The target, a Mor transcription activator domain-containing protein from Lewinellaceae, offers a site where oily and aromatic side chains lie among acids and bases. A binder has to cover the nonpolar surface without stranding the charges, since a charge buried without a partner is costly.

Target sequence: MSDYRKHLVDQFENFLAEEYQQYCSRHETPESLQGIITYIVDRNLIPEMNIKKYTILKEFGPVYEGNNHHKTSAVEVLADRYNLSKRTIWGIIKYYSAQADK

The starting binder meets this site mainly through its third helix, with further contacts from the first two and a loop.

Starting binder sequence: DEKEELMELIEEARDEIDEVEEEAGDDEDVKEARELLDAAEAAYEEIEEMDDDDDEELEELLISLLIIFLVLIKFLLRLIRRRAAA

Predicted starting complex, target first:
């Protein structure tokens, strides 16, 4: 069991890299980090909502600072930016809210 | 322990980056691999701080992102080694 995740990472990377290489060969484009990320997203290997959640988590600090440290304003900016409800944004960033109060 | 397993994967990735850097020298893609490792470590630290009762959905998100960062590191090292093999 302890090597399960290592095997998963190794096998996933190996198959993904092989498929991406063939894709790039057919389209006559070079392989690159940015290209494989785009490929992963286009293949829906990462759910779009997970991409939004991660991005919102990372953007919250800068947006919060850019809105005079007003959490409500930052939430409104992010809700509009990503076409999500304010409730959804509050749910995503609640970890930051708890850490900020410490 | 699942958290210990994730840290071991991060340390193994660090060792692989160090090995590739020794073989390839100062490569811009090695710098990117280290940035991806930093992101994986940041995700791990957030996971480490979570309680058993905390948001399980957030924990799963962070674990999946950590795995993706590790996968991207391995892919980048594959490209670097391929160029070195010329």
């Amino acid at each position: 069991m302890s090597d399960y995740r290592k095997h998963l990472v190794d096998q996933f990377e190996n198959f993904l890299a092989e498929e991406y290489q063939q894709y790039c060969s057919r389209h006559e484009t070079p392989e690159s980090l940015q290209g494989i990320i785009t490929y992963i997203v286009d293949r829906n290997l990462i759910p779009e909502m997970n991409i939004k959640k991660y991005t919102i988590l990372k953007e919250f600090g800068p947006v919060y600072e850019g809105n005079n440290h007003h959490k409500t304003s930052a939430v409104e900016v992010l809700a509009d930016r990503y076409n999500l409800s304010k409730r959804t944004i509050w749910g995503i960033i609640k970890y930051y809210s708890a850490q900020a109060d410490k | 322990d699942e958290k210990e397993e994730l840290m071991e994967l991060i340390e193994e990735a660090r060792d692989e980056i160090d090995e590739v850097e020794e073989e390839a020298g100062d490569d811009e893609d090695v710098k990117e691999a280290r940035e991806l490792l930093d992101a994986a470590e940041a995700a791990y630290e957030e996971i480490e701080e979570m309680d058993d009762d905390d948001d399980e959905e957030l924990e799963e998100l962070l674990i999946s992102l950590l795995i993706i960062f590790l996968v991207l590191i391995k892919f980048l090292l594959r490209l670097i080694r391929r160029r070195a093999a010329a």

All structures and effects on binding here are computed, not measured, and reflect how a structure prediction model judges the interface. Each trial alters the current lead, initially the starting binder, and is compared with it.

## Trial 1

What happens with F69V and L72V, both in helix 3?

Prediction: The design ranks far lower, and no reliable complex emerges. In the lead, F69 rests against target Y54, and L72 against target L33 and I37. Valine is shorter and less suited to a helix, and either drawback could matter.

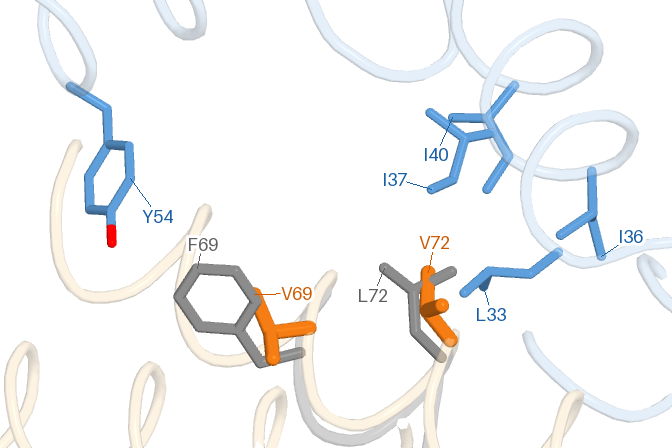
L72V and F69V near target L33, I37 and Y54, with old side chains gray, new ones orange and target residues blue. Dashes in these pictures mark polar contacts in a single prediction; the discussion ignores those that don't recur across predictions.

## Trial 2

What does E12F do in helix 1?

Prediction: The ranking hardly moves, and the lead stays. E12 forms a salt bridge with target K6. Phenylalanine gives that up but still lies against the lysine, perhaps trading charge pairing for nonpolar contact.

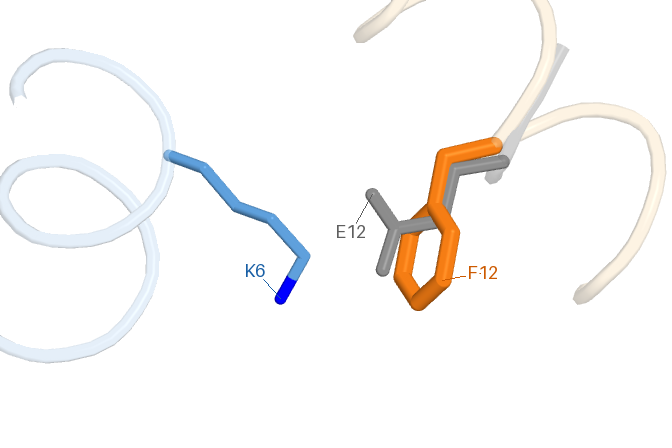
E12F beside target K6.

## Trial 3

How does the binder fare with E32A in helix 2 and F75D in helix 3?

Prediction: It comes out far behind, with no dependable placement on the target. E32 had touched target L33, while F75 sat among target A17, Y20 and I36. An acid in that nonpolar pocket is the likelier problem, though neither substitution is tested alone.

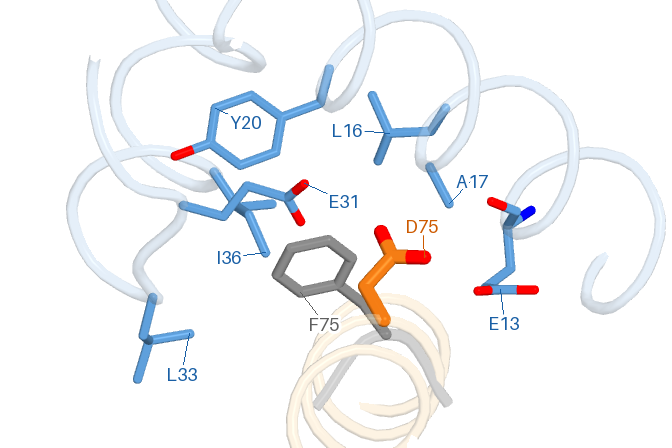
F75D with target A17, Y20, I36 and their neighbors.

## Trial 4

What follows from L58M and L61F in helix 3?

Prediction: Predicted affinity rises, and this design becomes the current lead. M58 keeps the leucine's contact with target Y95. F61 retains target N50 and K53 and also reaches Y54 and L57. The ring's wider coverage may explain the gain, but methionine could contribute.

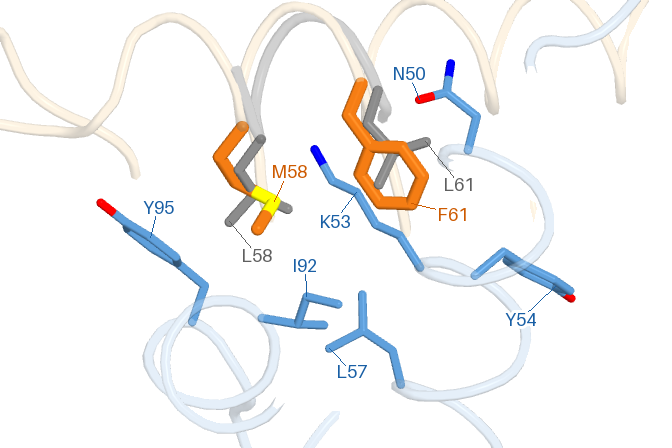
L61F and L58M among target N50, K53, Y54, L57 and Y95.

## Trial 5

How does E46Y in helix 2 affect the design?

Prediction: It ranks about level and is not kept. E46 only grazes target Y95, whereas tyrosine lies against Y95, A98 and Q99. Binder E5 also gains a hydrogen bond to the backbone of target S2. The added contacts bring no evident benefit.

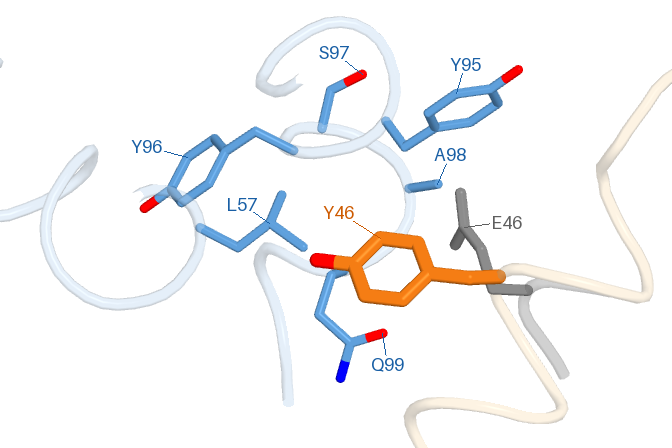
E46Y near target Y95, A98 and Q99.

## Trial 6

What about D55M, in the loop before helix 3?

Prediction: Predicted affinity is essentially unchanged, so the lead stands. Methionine turns a glancing contact with target Y95 into a fuller one, and binder E46 now meets target Y96. This loop position seems to accept either an acid or a flexible nonpolar chain.

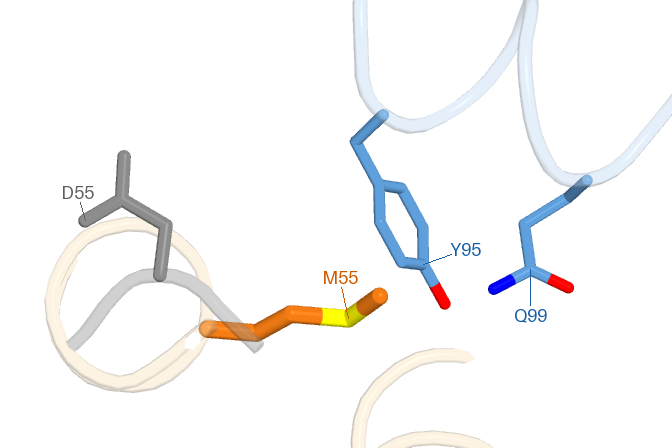
D55M near target Y95 and Q99.

## Trial 7

What if D55L in the loop accompanies L76V and L79F in helix 3?

Prediction: The combination is expected to hurt greatly, and the binding mode becomes uncertain. Previously D55 brushed target Y95, L76 met target L33, and L79 met target E31 and S32. Since position 55 tolerates methionine, suspicion falls more on the helix substitutions.

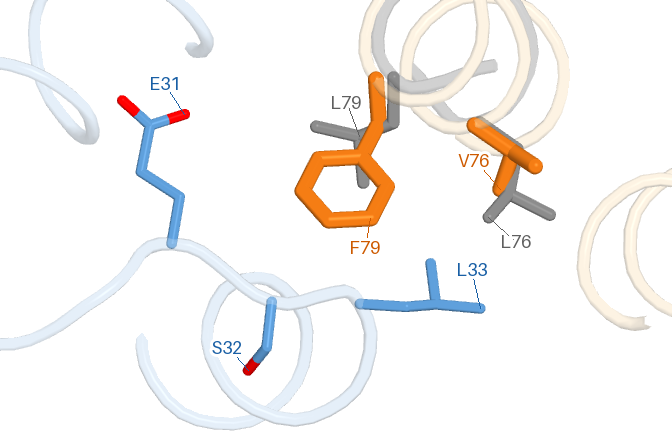
L79F and L76V near target E31, S32 and L33.

## Trial 8

How do L9A in helix 1 and F69L in helix 3 play out?

Prediction: Predicted affinity falls sharply. L9 had covered target R5 and K6, and F69 had met target Y54. Neither smaller replacement holds a consistent contact. Leucine can shelter the hydrocarbon stems of basic side chains, which alanine is probably too short to do, but the loss could arise at either position.

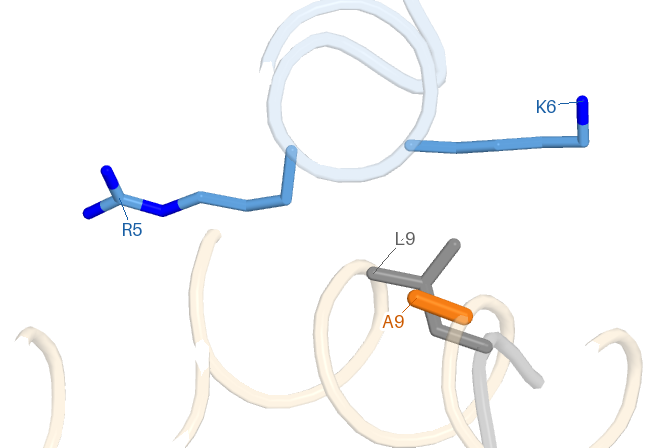
L9A beside target R5 and K6.

## Trial 9

What is the effect of L72F and K74Y in helix 3?

Prediction: This design ranks much lower. F72 adds target I36 and I40 to the leucine's partners, L33 and I37. Y74 touches target V9 and E13 but loses the lysine's salt bridge to target D10. The ring at 72 may crowd its pocket, or tyrosine may suit the acidic patch poorly.

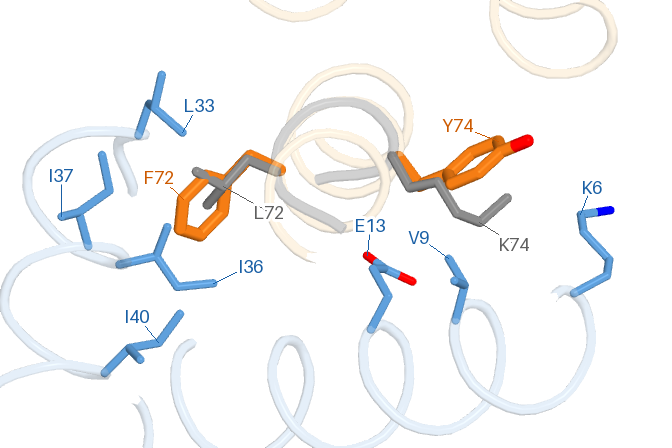
L72F and K74Y with target V9, E13, L33, I36, I37 and I40.

## Trial 10

What comes of shortening a helix 3 acid with E57D?

Prediction: The design comes out ahead and becomes the lead. E57 had a salt bridge to target K53, which aspartate scarcely reaches. Meanwhile, binder M58 gains contact with that lysine and binder D54 hydrogen-bonds to target Y95, while E2 loses packing against target R5 and F69 against target Y54. The shorter acid may let its neighbors settle more favorably.

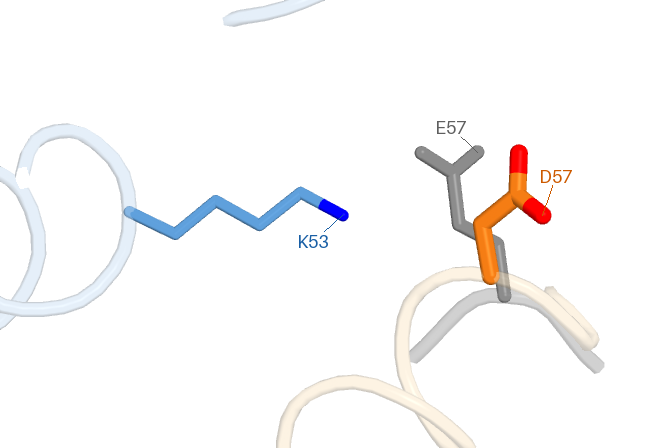
E57D beside target K53.

## Trial 11

How are F75R and R82K in helix 3 received?

Prediction: Predicted affinity is far lower, and the model finds no convincing arrangement. R82 had paired with target E31, and lysine at least preserves its charge. Arginine at 75 brings charge to the ring's pocket between target A17, Y20 and I36, making it the more plausible cause.

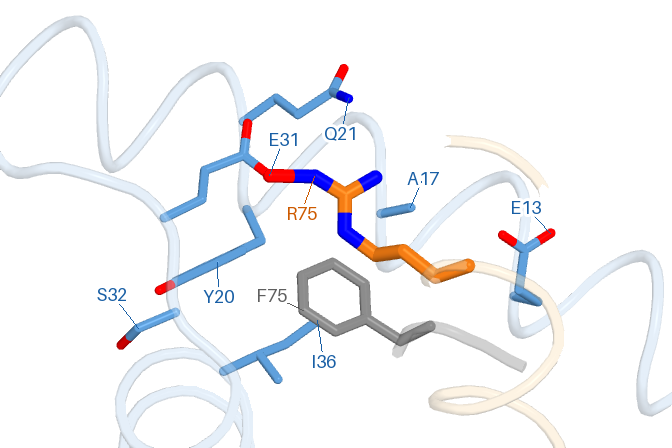
F75R with target A17, Y20, I36 and nearby residues.

## Trial 12

What happens when E46M in helix 2 joins K74L and F75Y in helix 3?

Prediction: The design ranks about the same and is set aside. M46 extends a faint contact into packing with target L57 and Y95. L74 keeps target E13 but loses the D10 salt bridge. Y75 preserves the ring's contacts and adds a hydrogen bond to target E31. Elsewhere, binder F69 regains target Y54, and M58 loses target K53 and I92. Gains and losses may cancel, but the D10 bridge appears dispensable in this setting.

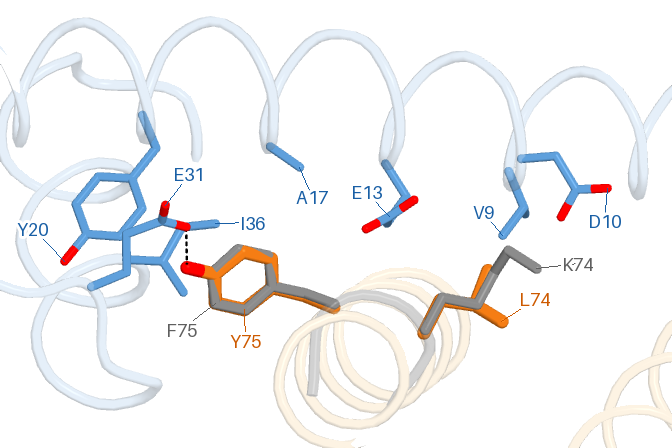
F75Y and K74L near target D10, E13, A17, Y20, E31 and I36.

## Trial 13

What do I67L in helix 3 and A86Q at the C-terminus do?

Prediction: Together they are expected to help, and both are carried forward. Position 67 touches target V9 before and after, and position 86 has no lasting contact either way. Binder D55 gains packing with target Y95, while D54 loses a salt bridge to target K94. These contacts do not explain the gain, though leucine's stronger preference for helices might.

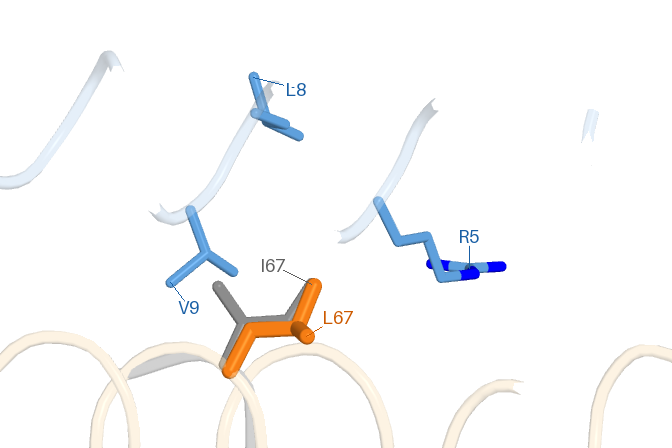
I67L near target R5, L8 and V9.

## Trial 14

How does A39Q in helix 2 fare with L62F and L65M in helix 3?

Prediction: The design ranks higher and takes over as the lead. Positions 39 and 62 had no regular partner. Now Q39 hydrogen-bonds to target Y54, and F62 lies against target L57 and Y95. M65 maintains the leucine's contact with target Y54. Binder D54 recovers its bridge to target K94, while D55 loses packing with Y95. Fuller coverage of the tyrosines plausibly helps, but no single substitution can be credited.

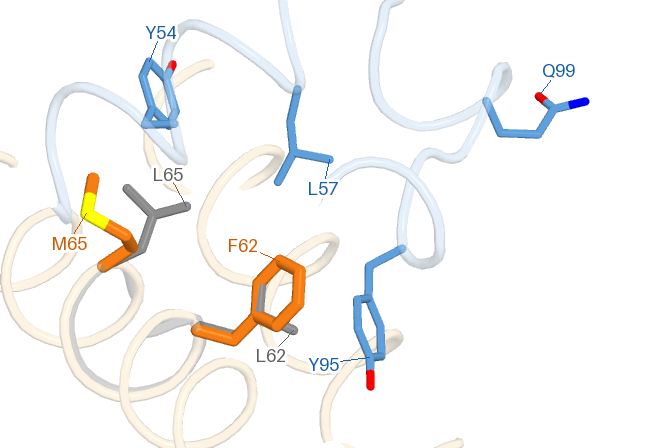
L62F and L65M near target Y54, L57 and Y95.

## Trial 15

What results from K31R and Q39L in helix 2?

Prediction: There is no appreciable change in rank, and neither is kept. Position 31 stays without a stable target partner. L39 gives up the hydrogen bond to target Y54 and only skims Y54 and K58, suggesting that this bond contributes little.

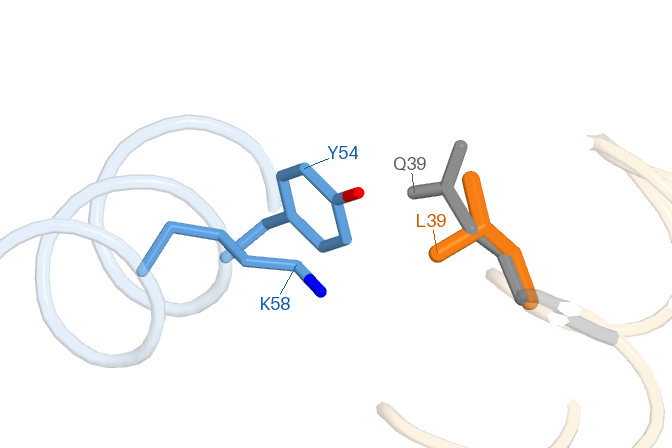
Q39L near target Y54 and K58.

## Trial 16

What about E32L in helix 2 with I63D in helix 3?

Prediction: Predicted affinity holds roughly steady, and the lead is retained. L32 makes less contact with target L33 than glutamate did. D63 replaces a marginal contact with target R5 by a salt bridge, but binder E2 loses its own bridge to R5, and L67 shifts from target V9 to R5. The arginine seems merely to change partners.

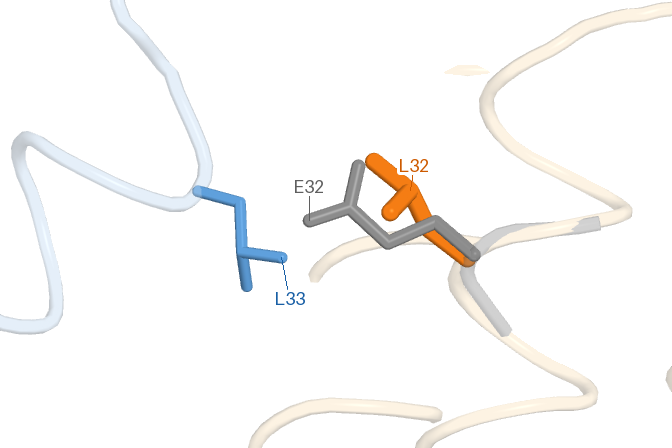
E32L beside target L33.

## Trial 17

What does L79Y do late in helix 3?

Prediction: It comes out behind and is dropped. Leucine fits against target E31 and S32, whereas tyrosine makes only slight contact with E31. Binder K74 also ends up near target K6, bringing positive charges together. The ring probably fits this loop less well.

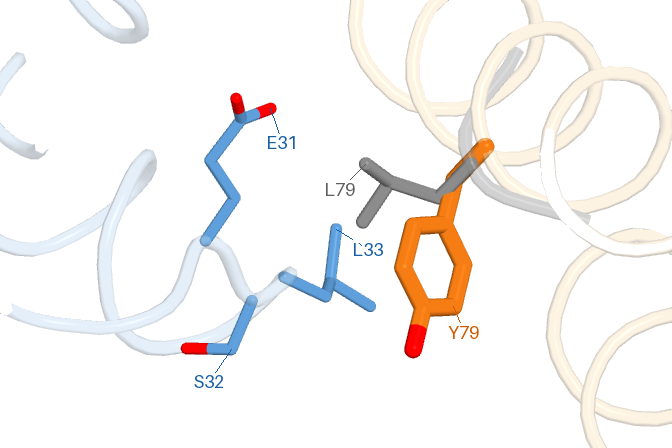
L79Y near target E31, S32 and L33.

## Trial 18

How does M58V, early in helix 3, affect the interface?

Prediction: Predicted affinity drops steeply. M58 reaches target K53, I92 and Y95, but valine meets target Y96 instead, and binder F61 and F62 also pick up Y96. Binder M50 loses target Y95, and D54 loses its bonds to target K94 and Y95. Valine, shorter than both methionine and the original leucine, appears unable to hold this region in place.

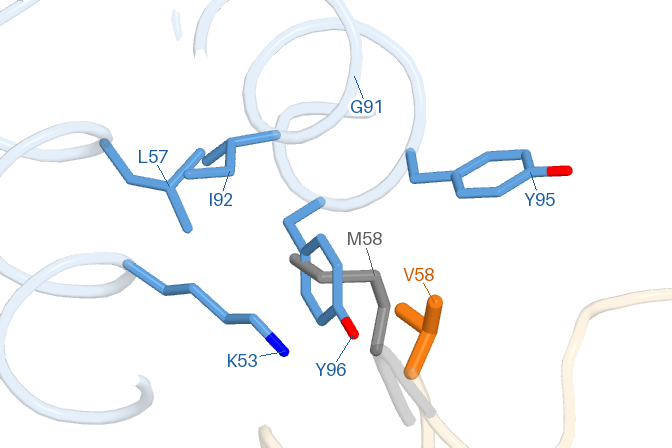
M58V among target K53, I92, Y95 and Y96.

## Trial 19

What follows when D54A in the loop joins L67F and F75L in helix 3?

Prediction: The design falls far behind the lead. A54 loses the salt bridge to target K94 and the hydrogen bond to target Y95. F67 extends from target V9 to L8 and F12. L75 keeps target A17 and I36 and adds E13 and L16, but loses Y20. Binder K74 gains target V9, while L72 loses target L33. The missing polar bonds, the lost ring at 75 or crowding at 67 could each be responsible.

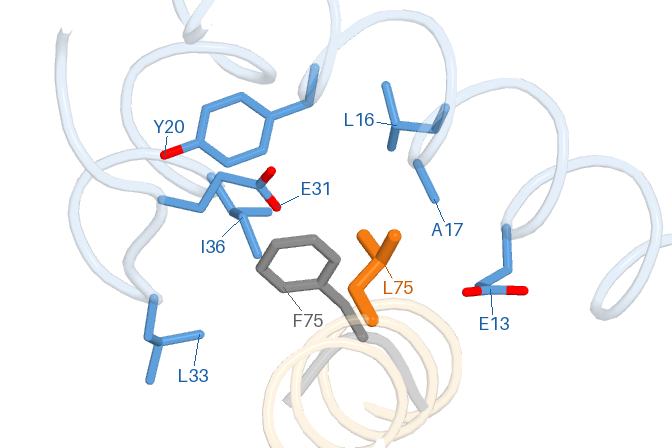
F75L with target E13, L16, A17, Y20 and I36.

## The overall best design

The design from trial 14 ranks far above the start, with a confidently predicted interface. It carries A39Q, E57D, L58M, L61F, L62F, L65M, I67L and A86Q.

Final binder sequence: DEKEELMELIEEARDEIDEVEEEAGDDEDVKEARELLDQAEAAYEEIEEMDDDDDEDMEEFFISMLLIFLVLIKFLLRLIRRRAAQ

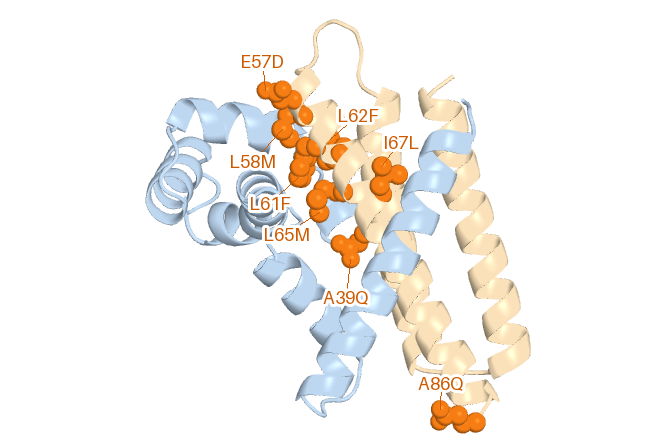
The final complex, with the target pale blue, the binder pale orange and side chains that differ from the start as orange spheres.

## What this target wants

The predictions favor a long, largely nonpolar face on binder helix 3. At one end, target K53, Y54, L57, I92 and Y95 are best served by methionine at 58 and 65 and phenylalanine at 61, 62 and 69. Further along, the best design sets L67 and V71 against target V9, and L72 and L76 against target L33. An aromatic ring at 75, whether phenylalanine or tyrosine, appears to suit target A17, Y20 and I36, and leucine at 79 suits the neighboring loop.

Around this face, the best design places acids at 2, 12 and 54 opposite target R5, K6 and K94, and bases at 74, 78 and 82 opposite target D10, E13 and E31. Binder L9 covers target R5 and K6. Some salt bridges seem expendable, and the shorter acid is favored at 57.

The clearest substitutions to avoid are valine at 58 and tyrosine at 79. Evidence from combined substitutions also argues against charge at 75, smaller side chains at 9, 54, 69, 72, 75 and 76, and rings at 67 and 72. Extra contacts alone, as at 46 and 55, do not raise predicted affinity.